Engineer: The target is a probable F420-dependent oxidoreductase of the MSMEG_2516 family, from Actinomycetes: MTVEHPFRFAVVANGTEGPEWTALAQRVEALGYDALLVTDHVTDRVAAVPALAVAAAHTDRIGVGTFVLNNDLRHPVLLAKDFAALDALSGGRALLGLGAGWMSSDYEVTGVPRERGAVRLARLRQSVGIVRSLLAGAAVDVDGPHYRVRADAGLIAHDGPGPRLLLGGGRRGALEFAAREADIVSVVPPLGPQGPRDVTDLAPQRVDEQVGWVRAASAGRREAPRMNHVVWECFVTARPAPIVAALATAFGTTPDLVAQSPSFLVGSVDSVVDALWSRRERWGFSFVTVPVAALDAFAPVVARLTGR

The starting minibinder is: MFNPFFHLFSGGNGNDSEEELKRRFEKVLSSLIKGQEADGGSEEDLKEDEKTIKRFYDLYDASLEELRR

The predicted pose of the binder on its target:
Amino acid sequence: MTVEHPFRFAVVANGTEGPEWTALAQRVEALGYDALLVTDHVTDRVAAVPALAVAAAHTDRIGVGTFVLNNDLRHPVLLAKDFAALDALSGGRALLGLGAGWMSSDYEVTGVPRERGAVRLARLRQSVGIVRSLLAGAAVDVDGPHYRVRADAGLIAHDGPGPRLLLGGGRRGALEFAAREADIVSVVPPLGPQGPRDVTDLAPQRVDEQVGWVRAASAGRREAPRMNHVVWECFVTARPAPIVAALATAFGTTPDLVAQSPSFLVGSVDSVVDALWSRRERWGFSFVTVPVAALDAFAPVVARLTGR
Amino acid sequence: MFNPFFHLFSGGNGNDSEEELKRRFEKVLSSLIKGQEADGGSEEDLKEDEKTIKRFYDLYDASLEELRR
């Protein structure tokens, strides 16, 4: 029996200051979105976890989470503590998005050494193990290469299942790890220290390969993880052709790639709905993240699809 | 949000100056406007076109802010 995950939709934003942030969180909820997610970079104007706490306090239904925290910038004991608290205070709405880290400026500003990708992934694996044990109320006694943690059982008390875990990446190792361990697997193009480096990584065939790794690595799980992708640029419009051409120019690629890549959604409400059904059929993407710039224009698409 | 803004307007050869970002943005904006003019349109289309142009300026401003960090 195939178990399909119903469509769910998130908006991703940088945290902002003051009443504009509270208003955004409430508008995301009022428009029918399922979650508000924030990025985690030291150069962002507002720290991610405080922003989520404020968003949760001013909303009743939506998930609030990170997309994603840089594991190198926070200790796993403190991560577990923060997100257990956020989940309890929000009535079970916290999403912990966690990643190995990629952006060079985060390391430059903080003075944290930016180690090789394999080392950062290994550190993330140990961190996730610690976080999951703490959220389960277990004692932790770890003396590994990346962390030394000694915590008595019950250090973190939590009623219910705790925050949902989102992991992901662009490369095989990160995606296989996410497929085995996460509630939600986020598939993104591979990222270098300054972001995406190769537009061919946006191609549907590259996404086929990535999803293939996730499917193979998750095949033994009791329940398949929910599959997520993020749309980098989303324009819901009756006049898509000029926008597709402009995006192709901006990314140094072709209009065909822009039209076919899951990193873009440009079209009428009907054509975007059709594209999202096709993406779910091909890749299983049922949790879709769009940029805050598309909040209002994408809302009719959410109304058509969420929960289905 | 992933940071596509850097690639939207950055120079591909590691030439990440404000002048290069401006040059690339002007090329992107010219492409957008030419496409909009070729489509023609109603008064509603023109209003939508203006909103689209503003979104591209917002992307440029974000890329510029990123470069300055």

Analyst: All structures and binding effects here are computed predictions, not measurements.

Engineer: Binder E65, in helix 3, grazes target R45. Does E65H compromise recognition of the target?

Analyst: No, predicted recognition is unaffected. H65 makes no lasting contact, which suggests the glutamate's charge contributes little. E65 stays.

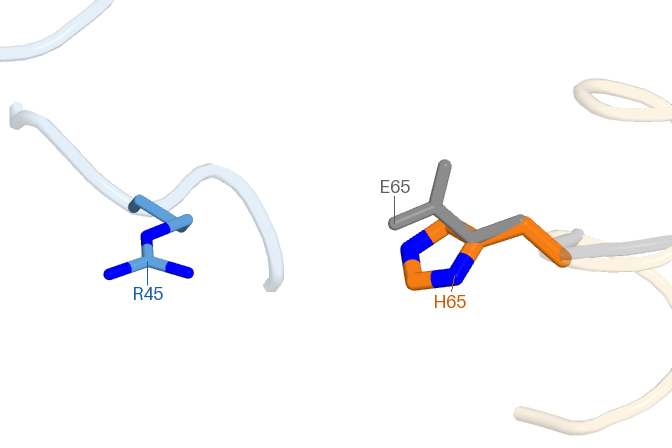
E65H beside target R45, with the old side chain gray, the new one orange and target residues blue. The close-ups each come from a single predicted structure, whose polar contacts are dashed; some don't hold up in repeat predictions, and the text doesn't count them.

Engineer: Binder L32, in helix 2, rests against target P242, I243 and A246. Is L32W an improvement over the parent sequence?

Analyst: No, it's predicted to be a large step backward, with no reliable bound arrangement. Tryptophan is probably too bulky for a hydrophobic patch that fits leucine. L32 stays.

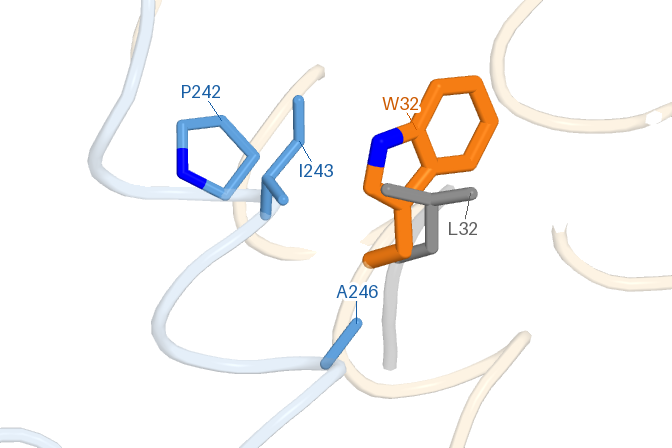
L32W with target P242, I243 and A246.

Engineer: Further along helix 2, Q36 contacts target P242 and hydrogen-bonds through its backbone to target R239. Does Q36N make the binder stickier?

Analyst: No, it's modelled as about equally sticky. N36 still engages both residues, but the binder shifts. Its G40 and D49 lose their bonds to target R239, while its S31 bonds to target T249 and its D39 meets target A241. The gains may offset the losses, and Q36 stays.

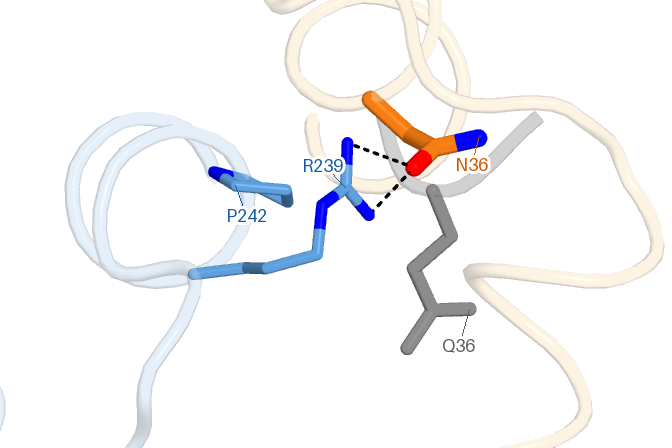
Q36N with target R239 and P242.

Engineer: Binder E66, in helix 3, brushes target M103. Does E66A improve or worsen binding?

Analyst: Neither; the prediction looks neutral. A66 has no steady partner, and there was apparently little to lose. The parent sequence stands.

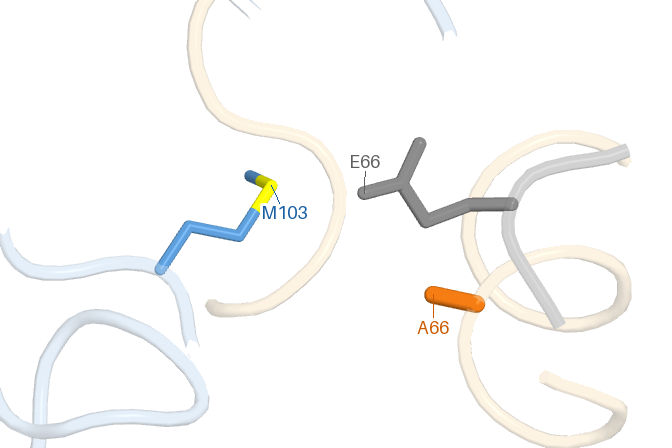
E66A with target M103.

Engineer: Binder L8, in helix 1, lies against target A250 and F251. Choose one label for L8F: beneficial, detrimental or neutral.

Analyst: Beneficial, by prediction. F8 keeps target F251 and reaches P196, D198, V199 and W232, while binder H7 gains a hydrogen bond to the backbone of target Q194. The ring likely fills a partly aromatic pocket that leucine cannot span. L8F joins the parent sequence.

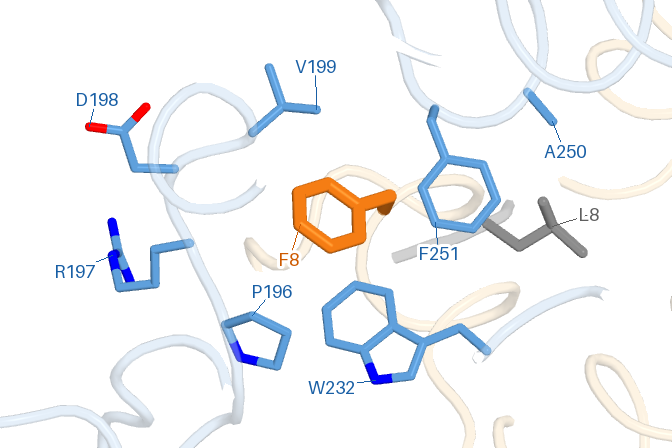
L8F among target P196, D198, V199, W232, A250 and F251.

Engineer: Binder S31, in helix 2, only skims target A245, A246 and T249. Does S31V compromise recognition?

Analyst: No, predicted recognition improves. V31 settles against target A245 and T249, whose methyl groups probably suit valine better than a small polar serine. The mutation is kept.

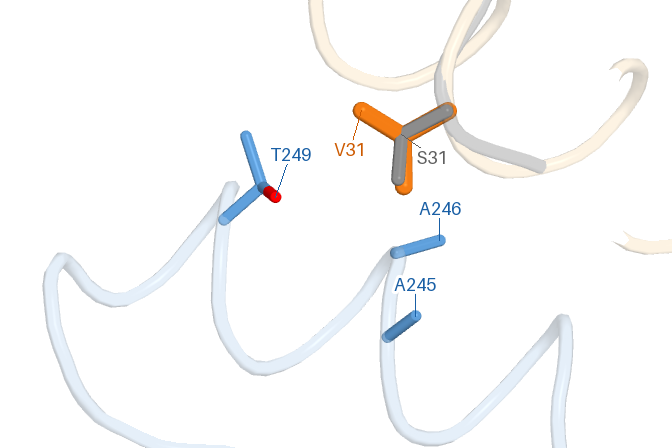
S31V with target A245, A246 and T249.

Engineer: Binder F9, in helix 1, leans on target A250. Is the F9L mutant an improvement over the parent sequence?

Analyst: Yes, a predicted improvement. L9 keeps that contact and adds a backbone-to-backbone hydrogen bond with A250, and binder P4 gains contact with target F251. A smaller side chain may let the main chains draw closer. F9L is carried forward.

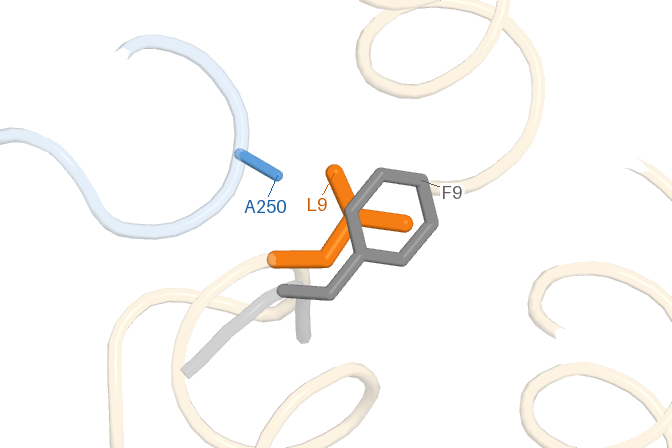
F9L with target A250.

Engineer: Given that leucine's packing and hydrogen bond with target A250, does L9I make the binder stickier?

Analyst: No, about equally sticky in the model. I9 loses the packing but keeps the hydrogen bond, and the backbone of binder M1 bonds to target T39. Leucine and isoleucine both allow the bond that phenylalanine lacks, so it may matter more than the packing. L9 stays.

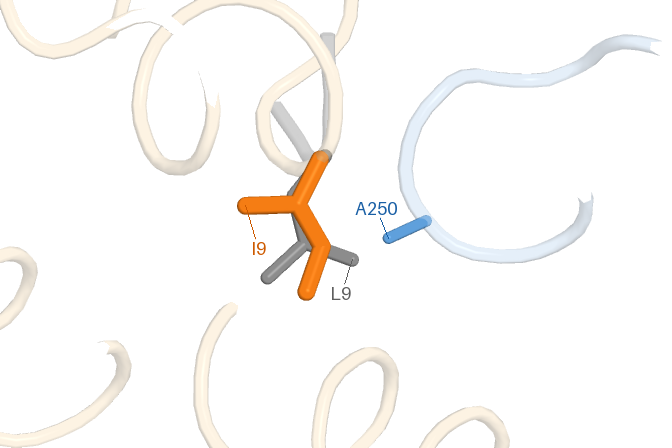
L9I with target A250.

Engineer: Binder F8 now sits among target P196, V199, W232 and F251. Can you tell me whether F8I improves or worsens binding?

Analyst: It worsens predicted binding. I8 reaches only target A250 and F251, and the hydrogen bonds from binder H7 to target P196 and from binder L9 to target A250 disappear. The ring seems to help position its neighbours, too. F8 stays.

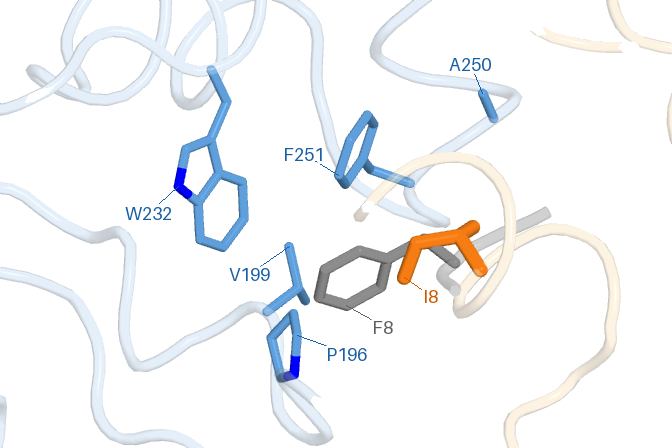
F8I with target P196, V199, W232, A250 and F251.

Engineer: F8L returns leucine to that same pocket. Is it beneficial, detrimental or neutral?

Analyst: Detrimental, as computed. L8 contacts only target F251, and the same hydrogen bonds are lost, although binder R69 picks up target T43. Both aliphatic replacements fall short, which points to a need for the ring's size and shape. F8 is retained.

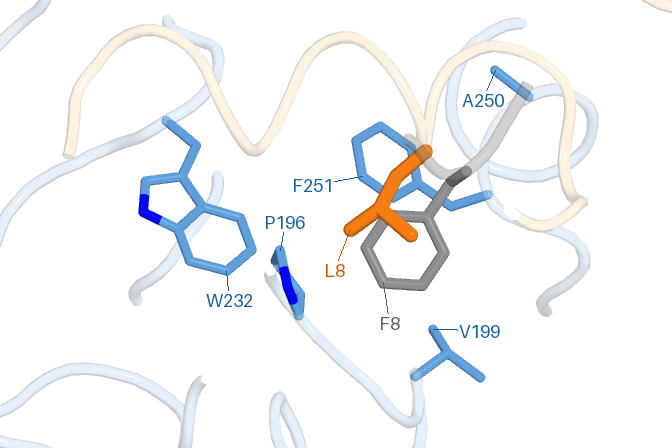
F8L with target P196, V199, W232, A250 and F251.

Engineer: At the binder's N-terminus, M1 lightly touches target N14, T39 and H41, while F5, in helix 1, rests on target A250. Does M1F/F5N compromise recognition?

Analyst: Yes, predicted recognition is severely compromised. The binder shifts, with F1 lodged among target F67, V68, G168, G169, S186 and V188, and N5 just grazing target N14. Binder F2 trades target W102 and P196 for V12, F67 and V230, and binder P4 loses target W232. The new ring may pull the terminus out of place, or losing F5 may loosen helix 1; neither mutation is tested alone. Both are dropped.

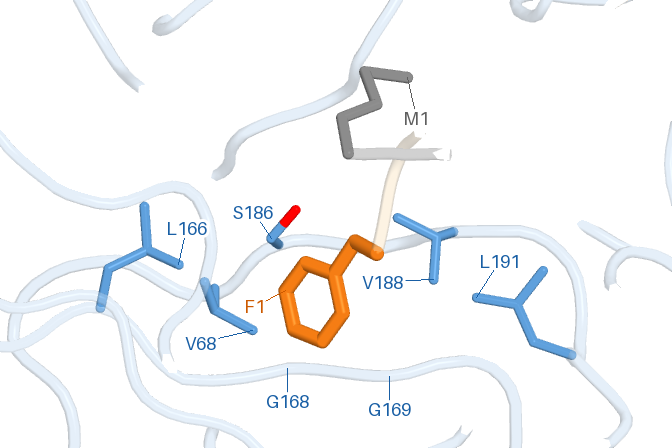
M1F, with the old binder laid onto the new pose, near target V68, G168, G169, S186 and V188.

Engineer: Binder D16, in a loop, has no steady target contact, and D39, in helix 2, only brushes target R239 and P242. Is D16I/D39L an improvement over the parent sequence?

Analyst: Yes, a computed improvement. I16 still has no partner, but L39 lies against target R239 and P242, and binder R69 gains packing and a hydrogen bond with target T43. Leucine plausibly suits the proline ring and the arginine's aliphatic stem, though the credit can't be assigned to either mutation. Both are kept.

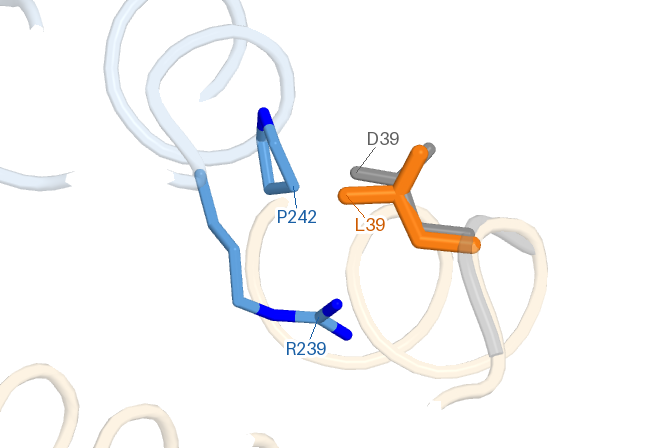
D39L with target R239 and P242.

Engineer: Binder G35, in helix 2, scarcely reaches target P242. Does G35L make the binder stickier?

Analyst: No, it's expected to be about equally sticky. L35 packs against P242, but binder V31 loses target T249 and binder R69 loses target T43, perhaps cancelling the gain. G35 stays.

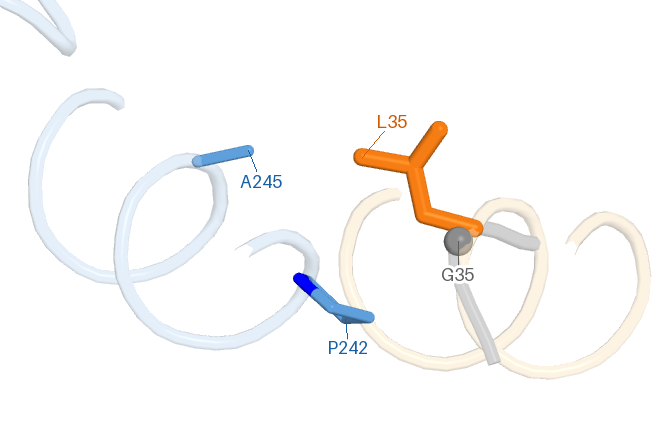
G35L with target P242 and A245.

Engineer: Binder P4, in helix 1, contacts target W232 and F251. Binder R55, in helix 3, hydrogen-bonds to the backbone of target C234 and lies along target F235 and A293. Does P4L/R55G improve or worsen binding?

Analyst: Neither; it's predicted to be neutral. L4 keeps proline's partners and adds target P196 and L202, while G55 has no steady contact. Nearby contacts rearrange: binder F8 trades target W232 for D198, and binder L9 loses its backbone bond. A gain at one position could mask a loss at the other, but this mutant can't separate them. Neither is adopted.

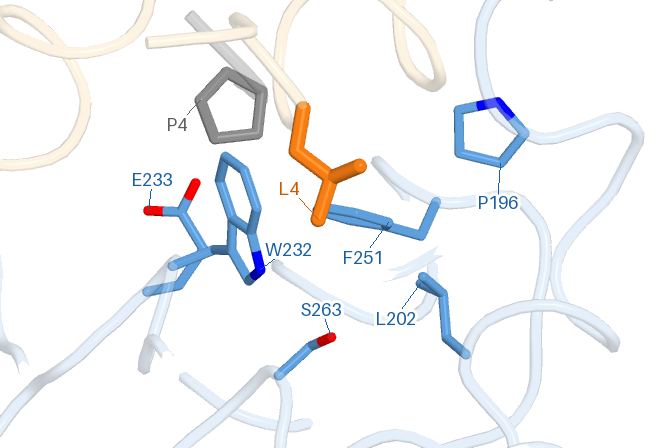
P4L with target P196, L202, W232 and F251.

Engineer: The binder's C-terminal R69 touches and hydrogen-bonds to target T43. Which label fits R69H: beneficial, detrimental or neutral?

Analyst: Neutral, by prediction. H69 only skims T43, while binder F2 gains contact with target G195. The T43 bond comes and goes among mutants, so it is probably dispensable. R69 stays.

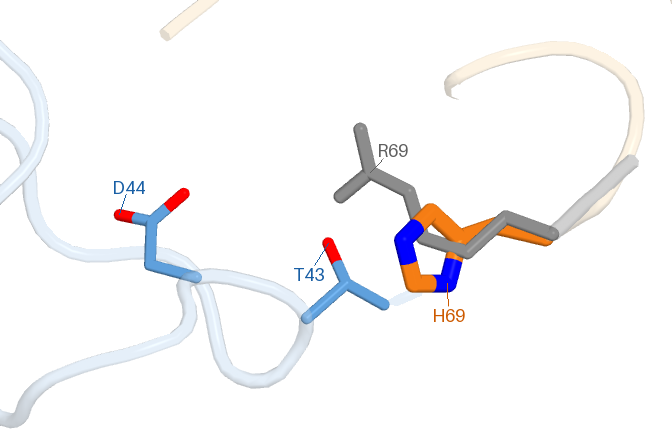
R69H with target T43 and D44.

Engineer: Which design comes out best overall?

Analyst: The one carrying L8F/F9L/D16I/S31V/D39L. It is predicted to bind far better than the start, with a confidently modelled interface: MFNPFFHFLSGGNGNISEEELKRRFEKVLSVLIKGQEALGGSEEDLKEDEKTIKRFYDLYDASLEELRR

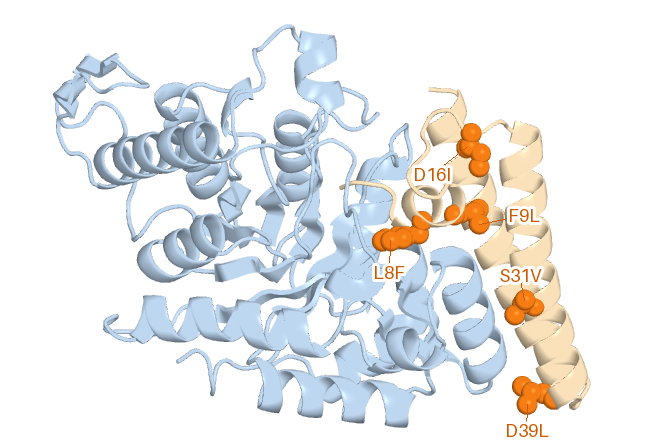
The final complex, with the target pale blue, the binder pale orange and side chains that differ from the start as orange spheres.

Engineer: What does this target want from a binder?

Analyst: The predictions favor well-fitted hydrophobic side chains in two regions. In helix 1, they favor phenylalanine at position 8, against target P196, V199, W232 and F251. Beside it, leucine or isoleucine at 9 allows a backbone bond to target A250, and H7 bonds to the target backbone at Q194 and P196.

In helix 2, they favor valine at 31 and leucine at 32 along the target helix from P242 to T249, and possibly leucine at 39. In the final model, binder F56 also covers target F235, I243, A246 and L247, and binder D45 and D49 form salt bridges with target R239, though no mutant tests those positions.

The predictions argue against tryptophan at binder position 32, leucine or isoleucine at 8, and the M1F/F5N pair. The changes tried at 35, 36, 65, 66 and 69 make little predicted difference.